The chemical problem at this site was how to cover a greasy patch while also satisfying the charged and polar groups around it. The target, a carrier domain-containing protein (possibly just one domain of it), presented leucine, valine, methionine and phenylalanine side chains beside carboxylates and exposed backbone. Burying hydrocarbon is generally favorable, but stripping water from a polar group is costly unless it gets a new partner.

Target sequence: MNTAPRYIALRRILSESARLDVPVDQIEDATDLYDHGLSSLATVQIMLAVEDAFDIEIPDAMLTRRLFQSIDSLAAAVLSLAVNKAEV

Starting minibinder, 87 residues: SPEEARKQRIFNGILIFFRAYIREAQKKKRRYLAEGLPLKGSGLRGEDDEALEKVLELFKKKFSDEAAIAEFKSILETLLEEFVRNN

The two are predicted to dock like this:
Amino acid sequence: MNTAPRYIALRRILSESARLDVPVDQIEDATDLYDHGLSSLATVQIMLAVEDAFDIEIPDAMLTRRLFQSIDSLAAAVLSLAVNKAEV
Amino acid sequence: SPEEARKQRIFNGILIFFRAYIREAQKKKRRYLAEGLPLKGSGLRGEDDEALEKVLELFKKKFSDEAAIAEFKSILETLLEEFVRNN
Repeated sequence: MNTAPRYIALRRILSESARLDVPVDQIEDATDLYDHGLSSLATVQIMLAVEDAFDIEIPDAMLTRRLFQSIDSLAAAVLSLAVNKAEV
Repeated sequence: SPEEARKQRIFNGILIFFRAYIREAQKKKRRYLAEGLPLKGSGLRGEDDEALEKVLELFKKKFSDEAAIAEFKSILETLLEEFVRNN
């Protein structure tokens, strides 16, 4: 498991919002979240929580099903947006 | 595939519309708190049926697919219940 701050925060967000069929600590960074019951409702809640936690706005074009596929995909988006907003 | 593209557009549209709705509600809440206005009766606790109908009507202008509208409405109703419960 990656222990970078963004991964820790994302696991907290998932534990609070994703309503998966297993505890988040049993999910690997690359595990497909849709295979564990991730719903459309959960993706909305995760999007809002991620934007608040990292003080970012995810571009509309990036709001795809693939974005929510795994912890890794969410973490990559967060890293990309934080780097592109190094000024933030 | 055309069907996957359609599903992606619906998925994308749902997220964009809810982000706009929630951000406006949060902005209104922040303004009310800064001005000392009471939140009860403000519509911020899911009481404002007009705001919800407005969001649904905006979605319908972009997506005429009945299945997409039903999915959006179902999510909207669930989020409203949770917004009320959590506020």

Every structure and outcome here came from a model prediction, not from an experiment. The binder met the target with its first and third helices. Each mutant was compared with the parent sequence, meaning the best design up to that point, and all mutations were in the binder.

The first mutant was Arg19→Leu, in helix 1. The arginine had lain against the target's Met47 and Leu48, formed salt bridges with Glu51 and Asp60, and hydrogen-bonded to the backbone of Ile58. This variant was predicted to bind far less strongly, and no reliable bound structure emerged. Leucine could offer hydrocarbon, but presumably nothing to replace the charge pairing and hydrogen bonding.

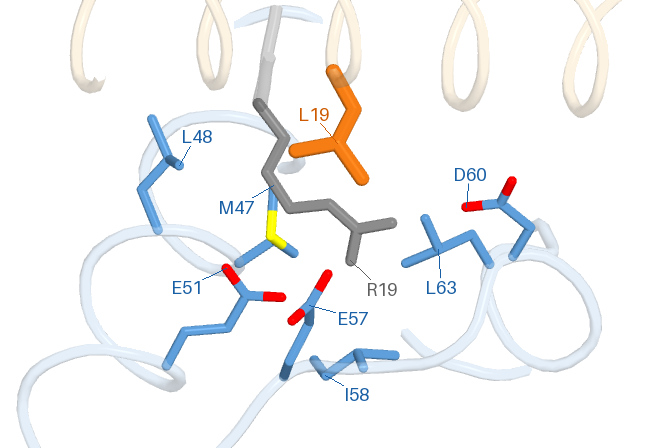
Arg19→Leu near the target's Met47, Glu51 and Asp60, with the old side chain gray, the new one orange and target residues blue. These views use one predicted model apiece and draw its polar contacts as dashes; the description keeps to bonds found in a majority of the models.

The next mutant combined Ile16→Arg, Arg19→Lys and Glu82→Ser. Besides changing that same arginine, it altered a contact with the target's Asp60 (from Ile16) and a hydrogen bond to its Gln45 (from Glu82, in helix 3). Together these greatly weakened predicted binding and left the binder's placement uncertain. Lysine kept the charge but lacked arginine's broad array of hydrogen-bond donors, which may have mattered, although any of the three mutations could have contributed.

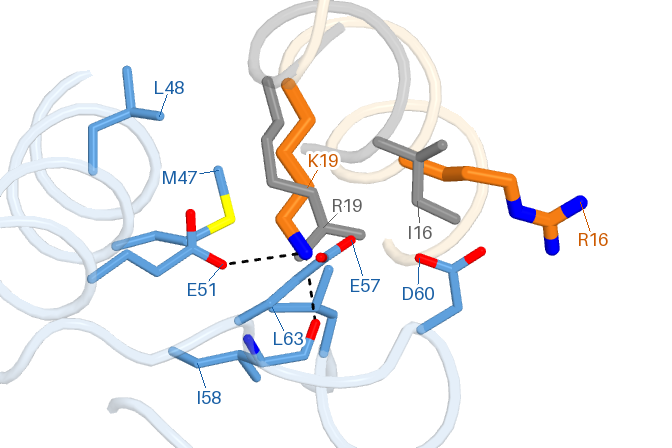
Arg19→Lys and Ile16→Arg, with the target's Glu51, Ile58 and Asp60.

Phe11→Ile replaced a helix 1 ring that had nestled among the target's Thr43, Thr64, Arg65 and Phe68. With this mutation in the binder, computed affinity fell. Isoleucine kept only the Arg65 contact, suggesting that a shorter, branched side chain could not span the surface the ring had covered.

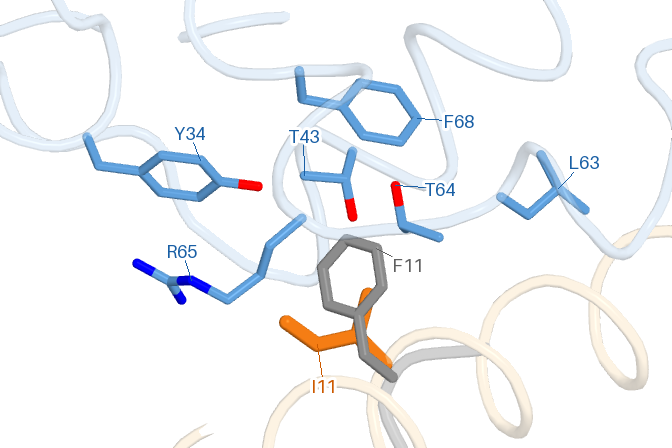
Phe11→Ile among the target's Thr43, Thr64, Arg65 and Phe68.

Phe17→Thr and Arg19→Gln came together in helix 1. Phe17 had made no lasting target contact, whereas Arg19 had bridged the target's Glu51 and Asp60. This variant was predicted to bind far less strongly than the parent sequence, and it could not be placed with confidence. Neutral glutamine could not form those salt bridges, a plausible cause, though losing Phe17 might also have disturbed the binder's own fold.

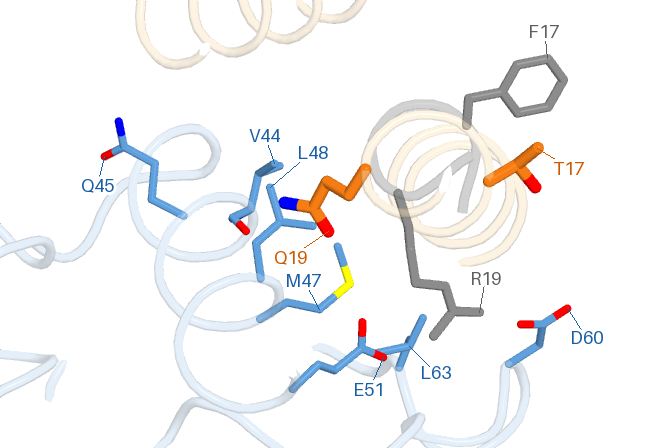
Arg19→Gln and Phe17→Thr overlaid on the parent's pose, near the target's Met47, Leu48, Glu51 and Asp60.

Ile22→Asn changed a helix 1 residue that had rested on the target's Leu48. The variant was predicted to bind more strongly and became the parent sequence. Asparagine still touched Leu48, while the binder's Leu79 reached the target's Ser40 and its Phe83 reached Leu41 and Val44. Meanwhile Arg19 lost contact with the target's Met47, and Arg23 lost its salt bridge to the target's Glu51. A small resettling of the helices may have helped, but the local contact did not explain the gain.

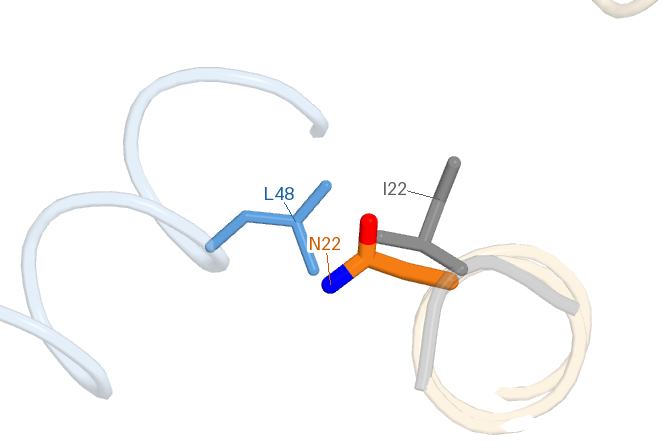
Ile22→Asn beside the target's Leu48.

Farther along helix 1, Lys28→Ile replaced a residue with no consistent target contact. The mutation had essentially no effect on predicted binding and was not kept. Isoleucine also stayed clear of the target, probably explaining the tolerance, and a lost contact between the binder's Phe11 and the target's Leu63 carried no evident cost.

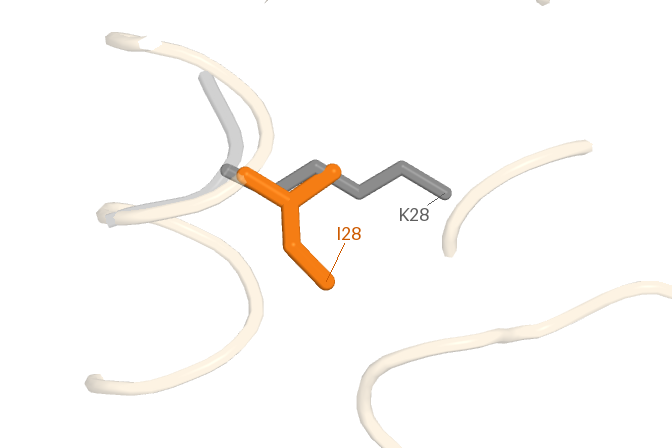
Lys28→Ile, with no target residue near enough to be drawn.

Another mutant carried Asn12→Gln, Phe18→Ala and Val84→Ile. Asn12 had hydrogen-bonded to the target backbone at Asp60 and Leu63, Phe18 had leaned on the target's Val44, and Val84 in helix 3 had made no regular contact. With these installed, computed affinity rose sharply, and all three were carried forward.

Gln12 kept only the Asp60 bond, and Ala18 still touched Val44. The binder's Glu71 and Ile75 picked up contacts with the target's Ser40, and Arg19 with its Leu48, while Leu79 let go of Ser40 and Leu41. Removing a bulky ring at position 18 may have let the helices seat better, but no single mutation could be credited.

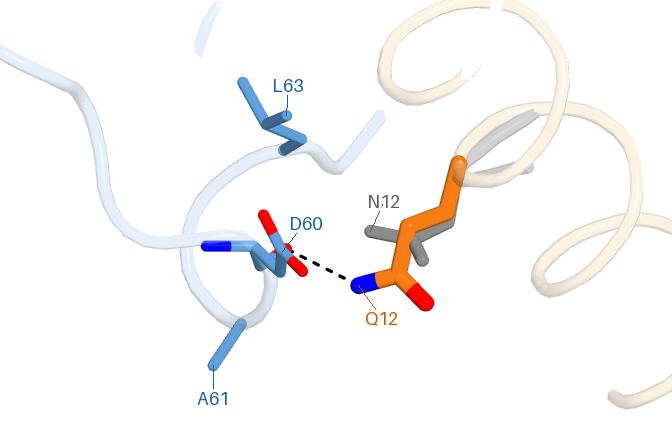
Asn12→Gln near the target's Asp60, Ala61 and Leu63.

Phe11→Ile was then paired with Arg23→Asn. In this parent, Phe11 had the same four partners as at the start, and Arg23 formed a salt bridge with the target's Glu57. In the model, the variant bound less strongly than the parent sequence. Ile11 only grazed the target's Arg65 and Asn23 had no stable partner, although the binder's Gln8 gained a hydrogen bond to the Arg65 backbone. Losing the ring could have sufficed, so the value of Arg23 remained unclear.

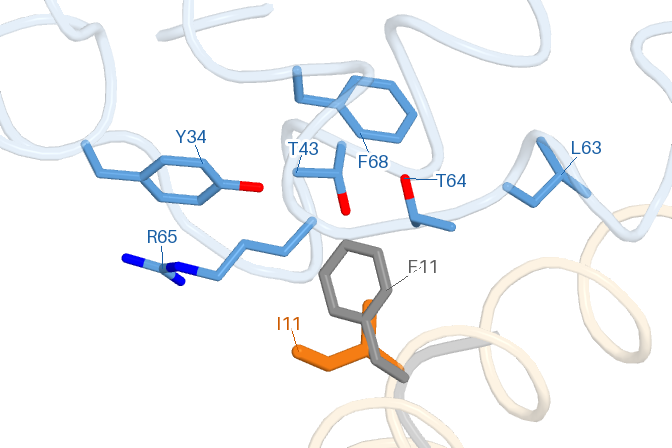
Phe11→Ile, shown with the target's Thr43, Leu63, Arg65 and Phe68.

Gln12→Asn restored the original residue where glutamine had bonded to the backbone of the target's Asp60. The variant was expected to bind about as strongly, so the parent sequence stood. Asparagine bonded to both Asp60 and Leu63, while the binder's Leu79 lost touch with the target's Leu48. Either amide apparently served here.

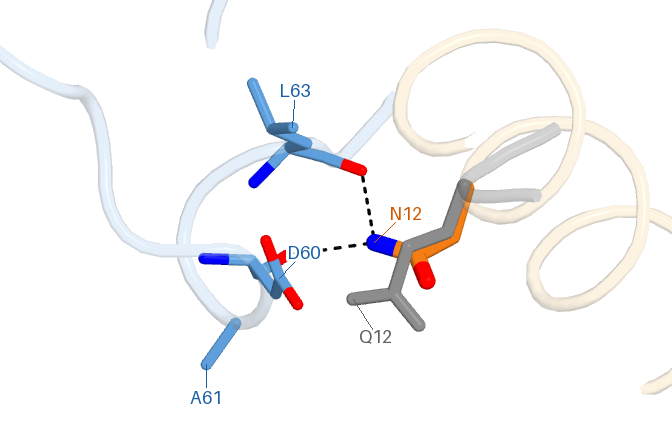
Gln12→Asn beside the target's Asp60, Ala61 and Leu63.

The same Gln12→Asn mutation was also combined with Asp48→Ala, at a helix 2 position with no persistent target contact. The pair improved predicted binding, and both entered the parent sequence. Asn12 again bonded to the target backbone at Asp60 and Leu63, and Arg19 regained the target's Met47. Since Gln12→Asn alone had been neutral, Asp48→Ala seemed to make the difference, at least in this pairing. Alanine may have steadied the helix or reduced repulsion from the target's acidic groups, but no direct contact accounted for it.

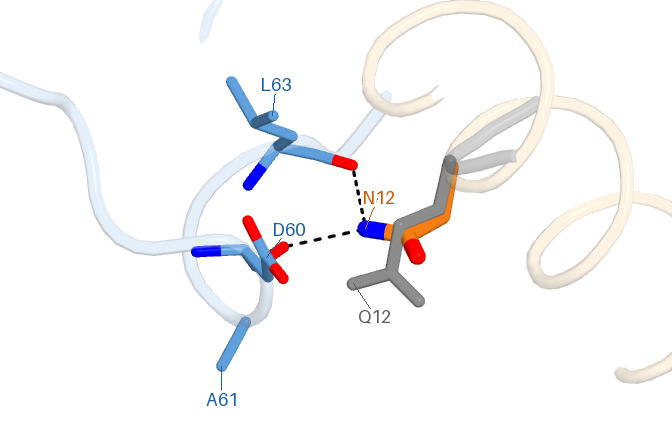
Gln12→Asn in the double mutant, with the target's Asp60, Ala61 and Leu63.

Phe11→Tyr, Ile75→Met and Thr78→Ile altered both contact helices. Phe11 had occupied the patch around the target's Phe68, Ile75 had covered the target's Ser40, Leu41 and Val44, and Thr78 had touched Leu41. With these mutations, predicted affinity fell steeply, and no dependable complex was obtained. An awkwardly buried tyrosine hydroxyl or a poorer fit along helix 3 could have been responsible.

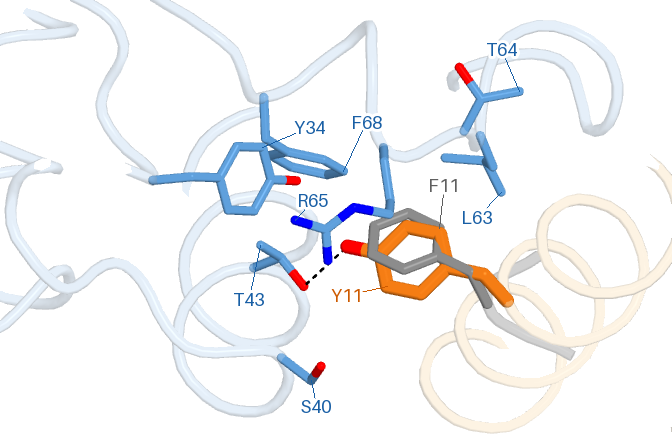
Phe11→Tyr near the target's Tyr34, Thr43, Arg65 and Phe68.

Phe11→Glu, Ile16→Lys and Ala18→Phe all fell in helix 1, where the old residues had contacted the target's Phe68 patch, Asp60 and Val44, respectively. The variant was computed to bind far less strongly than the parent sequence. Glu11 formed a salt bridge with the target's Arg65, and Lys16 and Phe18 kept their predecessors' partners. Helix 3 gained some nonpolar contacts, but Arg19 came off the target's Met47 and Leu48, and Glu71 lost its bond to Ser40. The new ion pair apparently could not offset the combined changes in packing.

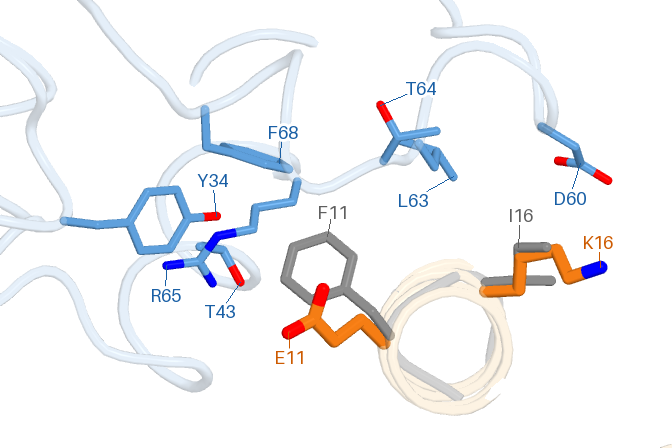
Phe11→Glu and Ile16→Lys, with the target's Asp60, Arg65 and Phe68.

Ala20→Lys sat immediately after Arg19, at a position without a regular target partner. The variant was predicted to bind about as strongly and was not retained. Lysine found no partner either, probably because consecutive residues in a helix point in quite different directions.

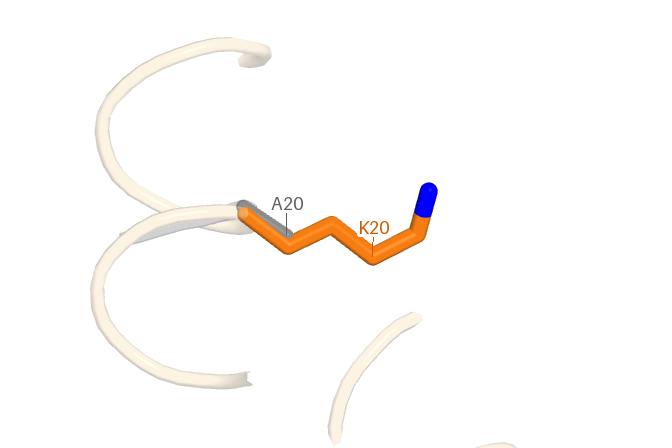
Ala20→Lys, with no target residue close enough to show.

Asn12→Asp and Glu71→Trp changed two hydrogen-bonding residues, the first directed at the target backbone at Asp60 and Leu63, the second at the target's Ser40. The pair weakened predicted binding. Asp12 instead touched the target's Thr64 and bonded to the Arg65 backbone, while Trp71 simply lay against Ser40. The binder's Phe11 shifted toward Ser40 and away from Thr64 and Phe68. Aspartate cannot donate a hydrogen bond as either amide can, which may have displaced helix 1, though the tryptophan could have shared the blame.

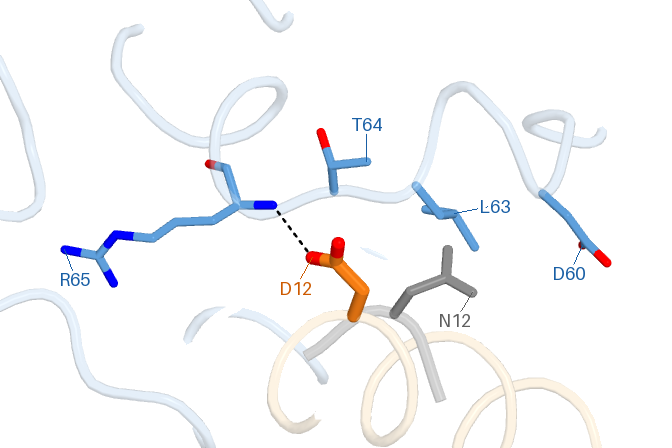
Asn12→Asp near the target's Asp60, Leu63, Thr64 and Arg65.

Leu15→Asp replaced a helix 1 side chain surrounded by the target's Thr43, Val44, Met47, Leu63 and Phe68. Once it was introduced, computed affinity dropped drastically, and the binding geometry became uncertain. The likely reason was the loss of hydrophobic packing, compounded by the cost of burying an unpaired carboxylate.

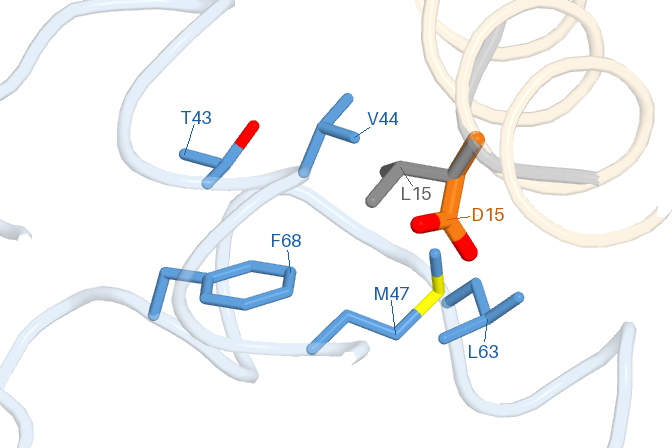
Leu15→Asp overlaid on the parent's pose, among the target's Thr43, Val44, Met47, Leu63 and Phe68.

In helix 3, Ile75→Ala shortened the residue lying across the target's Ser40, Leu41 and Val44. In the model, this variant bound far less strongly than the parent sequence. Alanine only brushed Leu41 and Val44, and the binder's Thr78 lost Leu41 as well. A methyl group was apparently too small to keep this stretch in close contact.

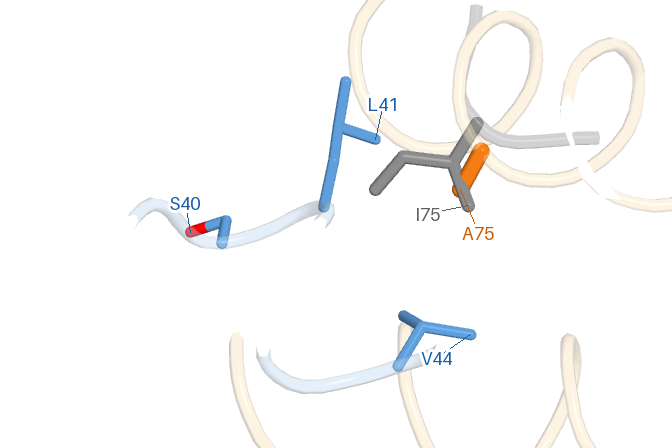
Ile75→Ala opposite the target's Ser40, Leu41 and Val44.

Phe11→Leu with Leu79→Phe removed the ring beside the target's Phe68 and added one where Leu79 had touched the target's Val44. The variant was predicted to bind much less strongly. Leu11 contacted only the target's Ser40 and Arg65, while Phe79 reached both Val44 and Leu48. The binder's Arg19, Glu71 and Ile75 lost contacts with Leu48, Ser40 and Leu41, respectively. Shape and placement seemed to matter more than overall hydrophobicity, although the two mutations were not separated.

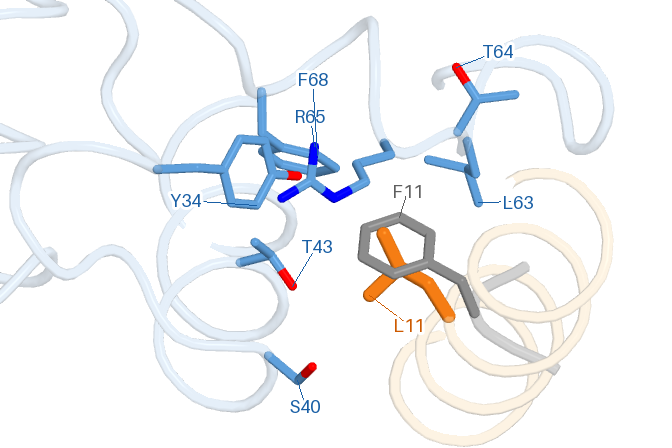
Phe11→Leu near the target's Ser40, Thr43, Arg65 and Phe68.

The best design overall carried Phe18→Ala, Ile22→Asn, Asp48→Ala and Val84→Ile, with position 12 back at asparagine. It was predicted to bind far more strongly than the start, with a confidently modelled interface.

Final sequence: SPEEARKQRIFNGILIFARAYNREAQKKKRRYLAEGLPLKGSGLRGEADEALEKVLELFKKKFSDEAAIAEFKSILETLLEEFIRNN

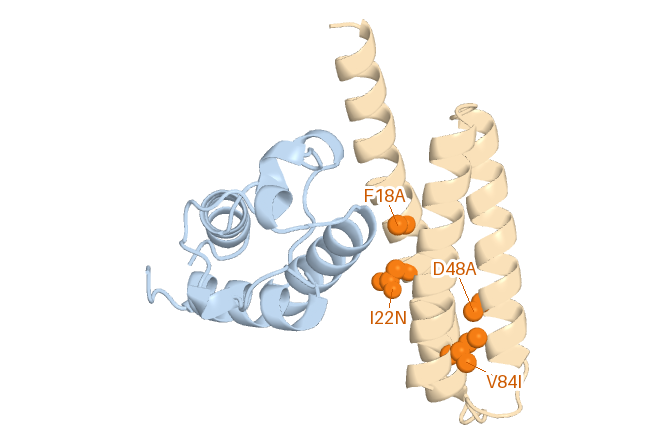
The whole final complex, with the target pale blue, the binder pale orange and side chains that differ from the start as orange spheres.

What the predictions favored was a closely fitted hydrophobic center. On the binder, that meant leucine at 15 in the target's Val44, Met47 and Leu63 patch, phenylalanine at 11 reaching from Thr43 to Arg65 and Phe68, and a substantial aliphatic residue such as isoleucine at 75 over Leu41 and Val44. Beside that center they favored arginine at 19, pairing with the target's Glu51 and Asp60 while bonding to its backbone. Single mutations supported each of these four choices.

More tentatively, they favored an amide at binder position 12 for the target backbone, a small residue at 18 and a hydrogen-bonding partner for the target's Ser40 at 71. Asparagine at 22 and alanine at 48 were also preferred, for less clear reasons, while positions 20 and 28 tolerated the changes tried. They argued against putting charge into the hydrophobic center, shrinking the side chains that filled it, or giving up Arg19.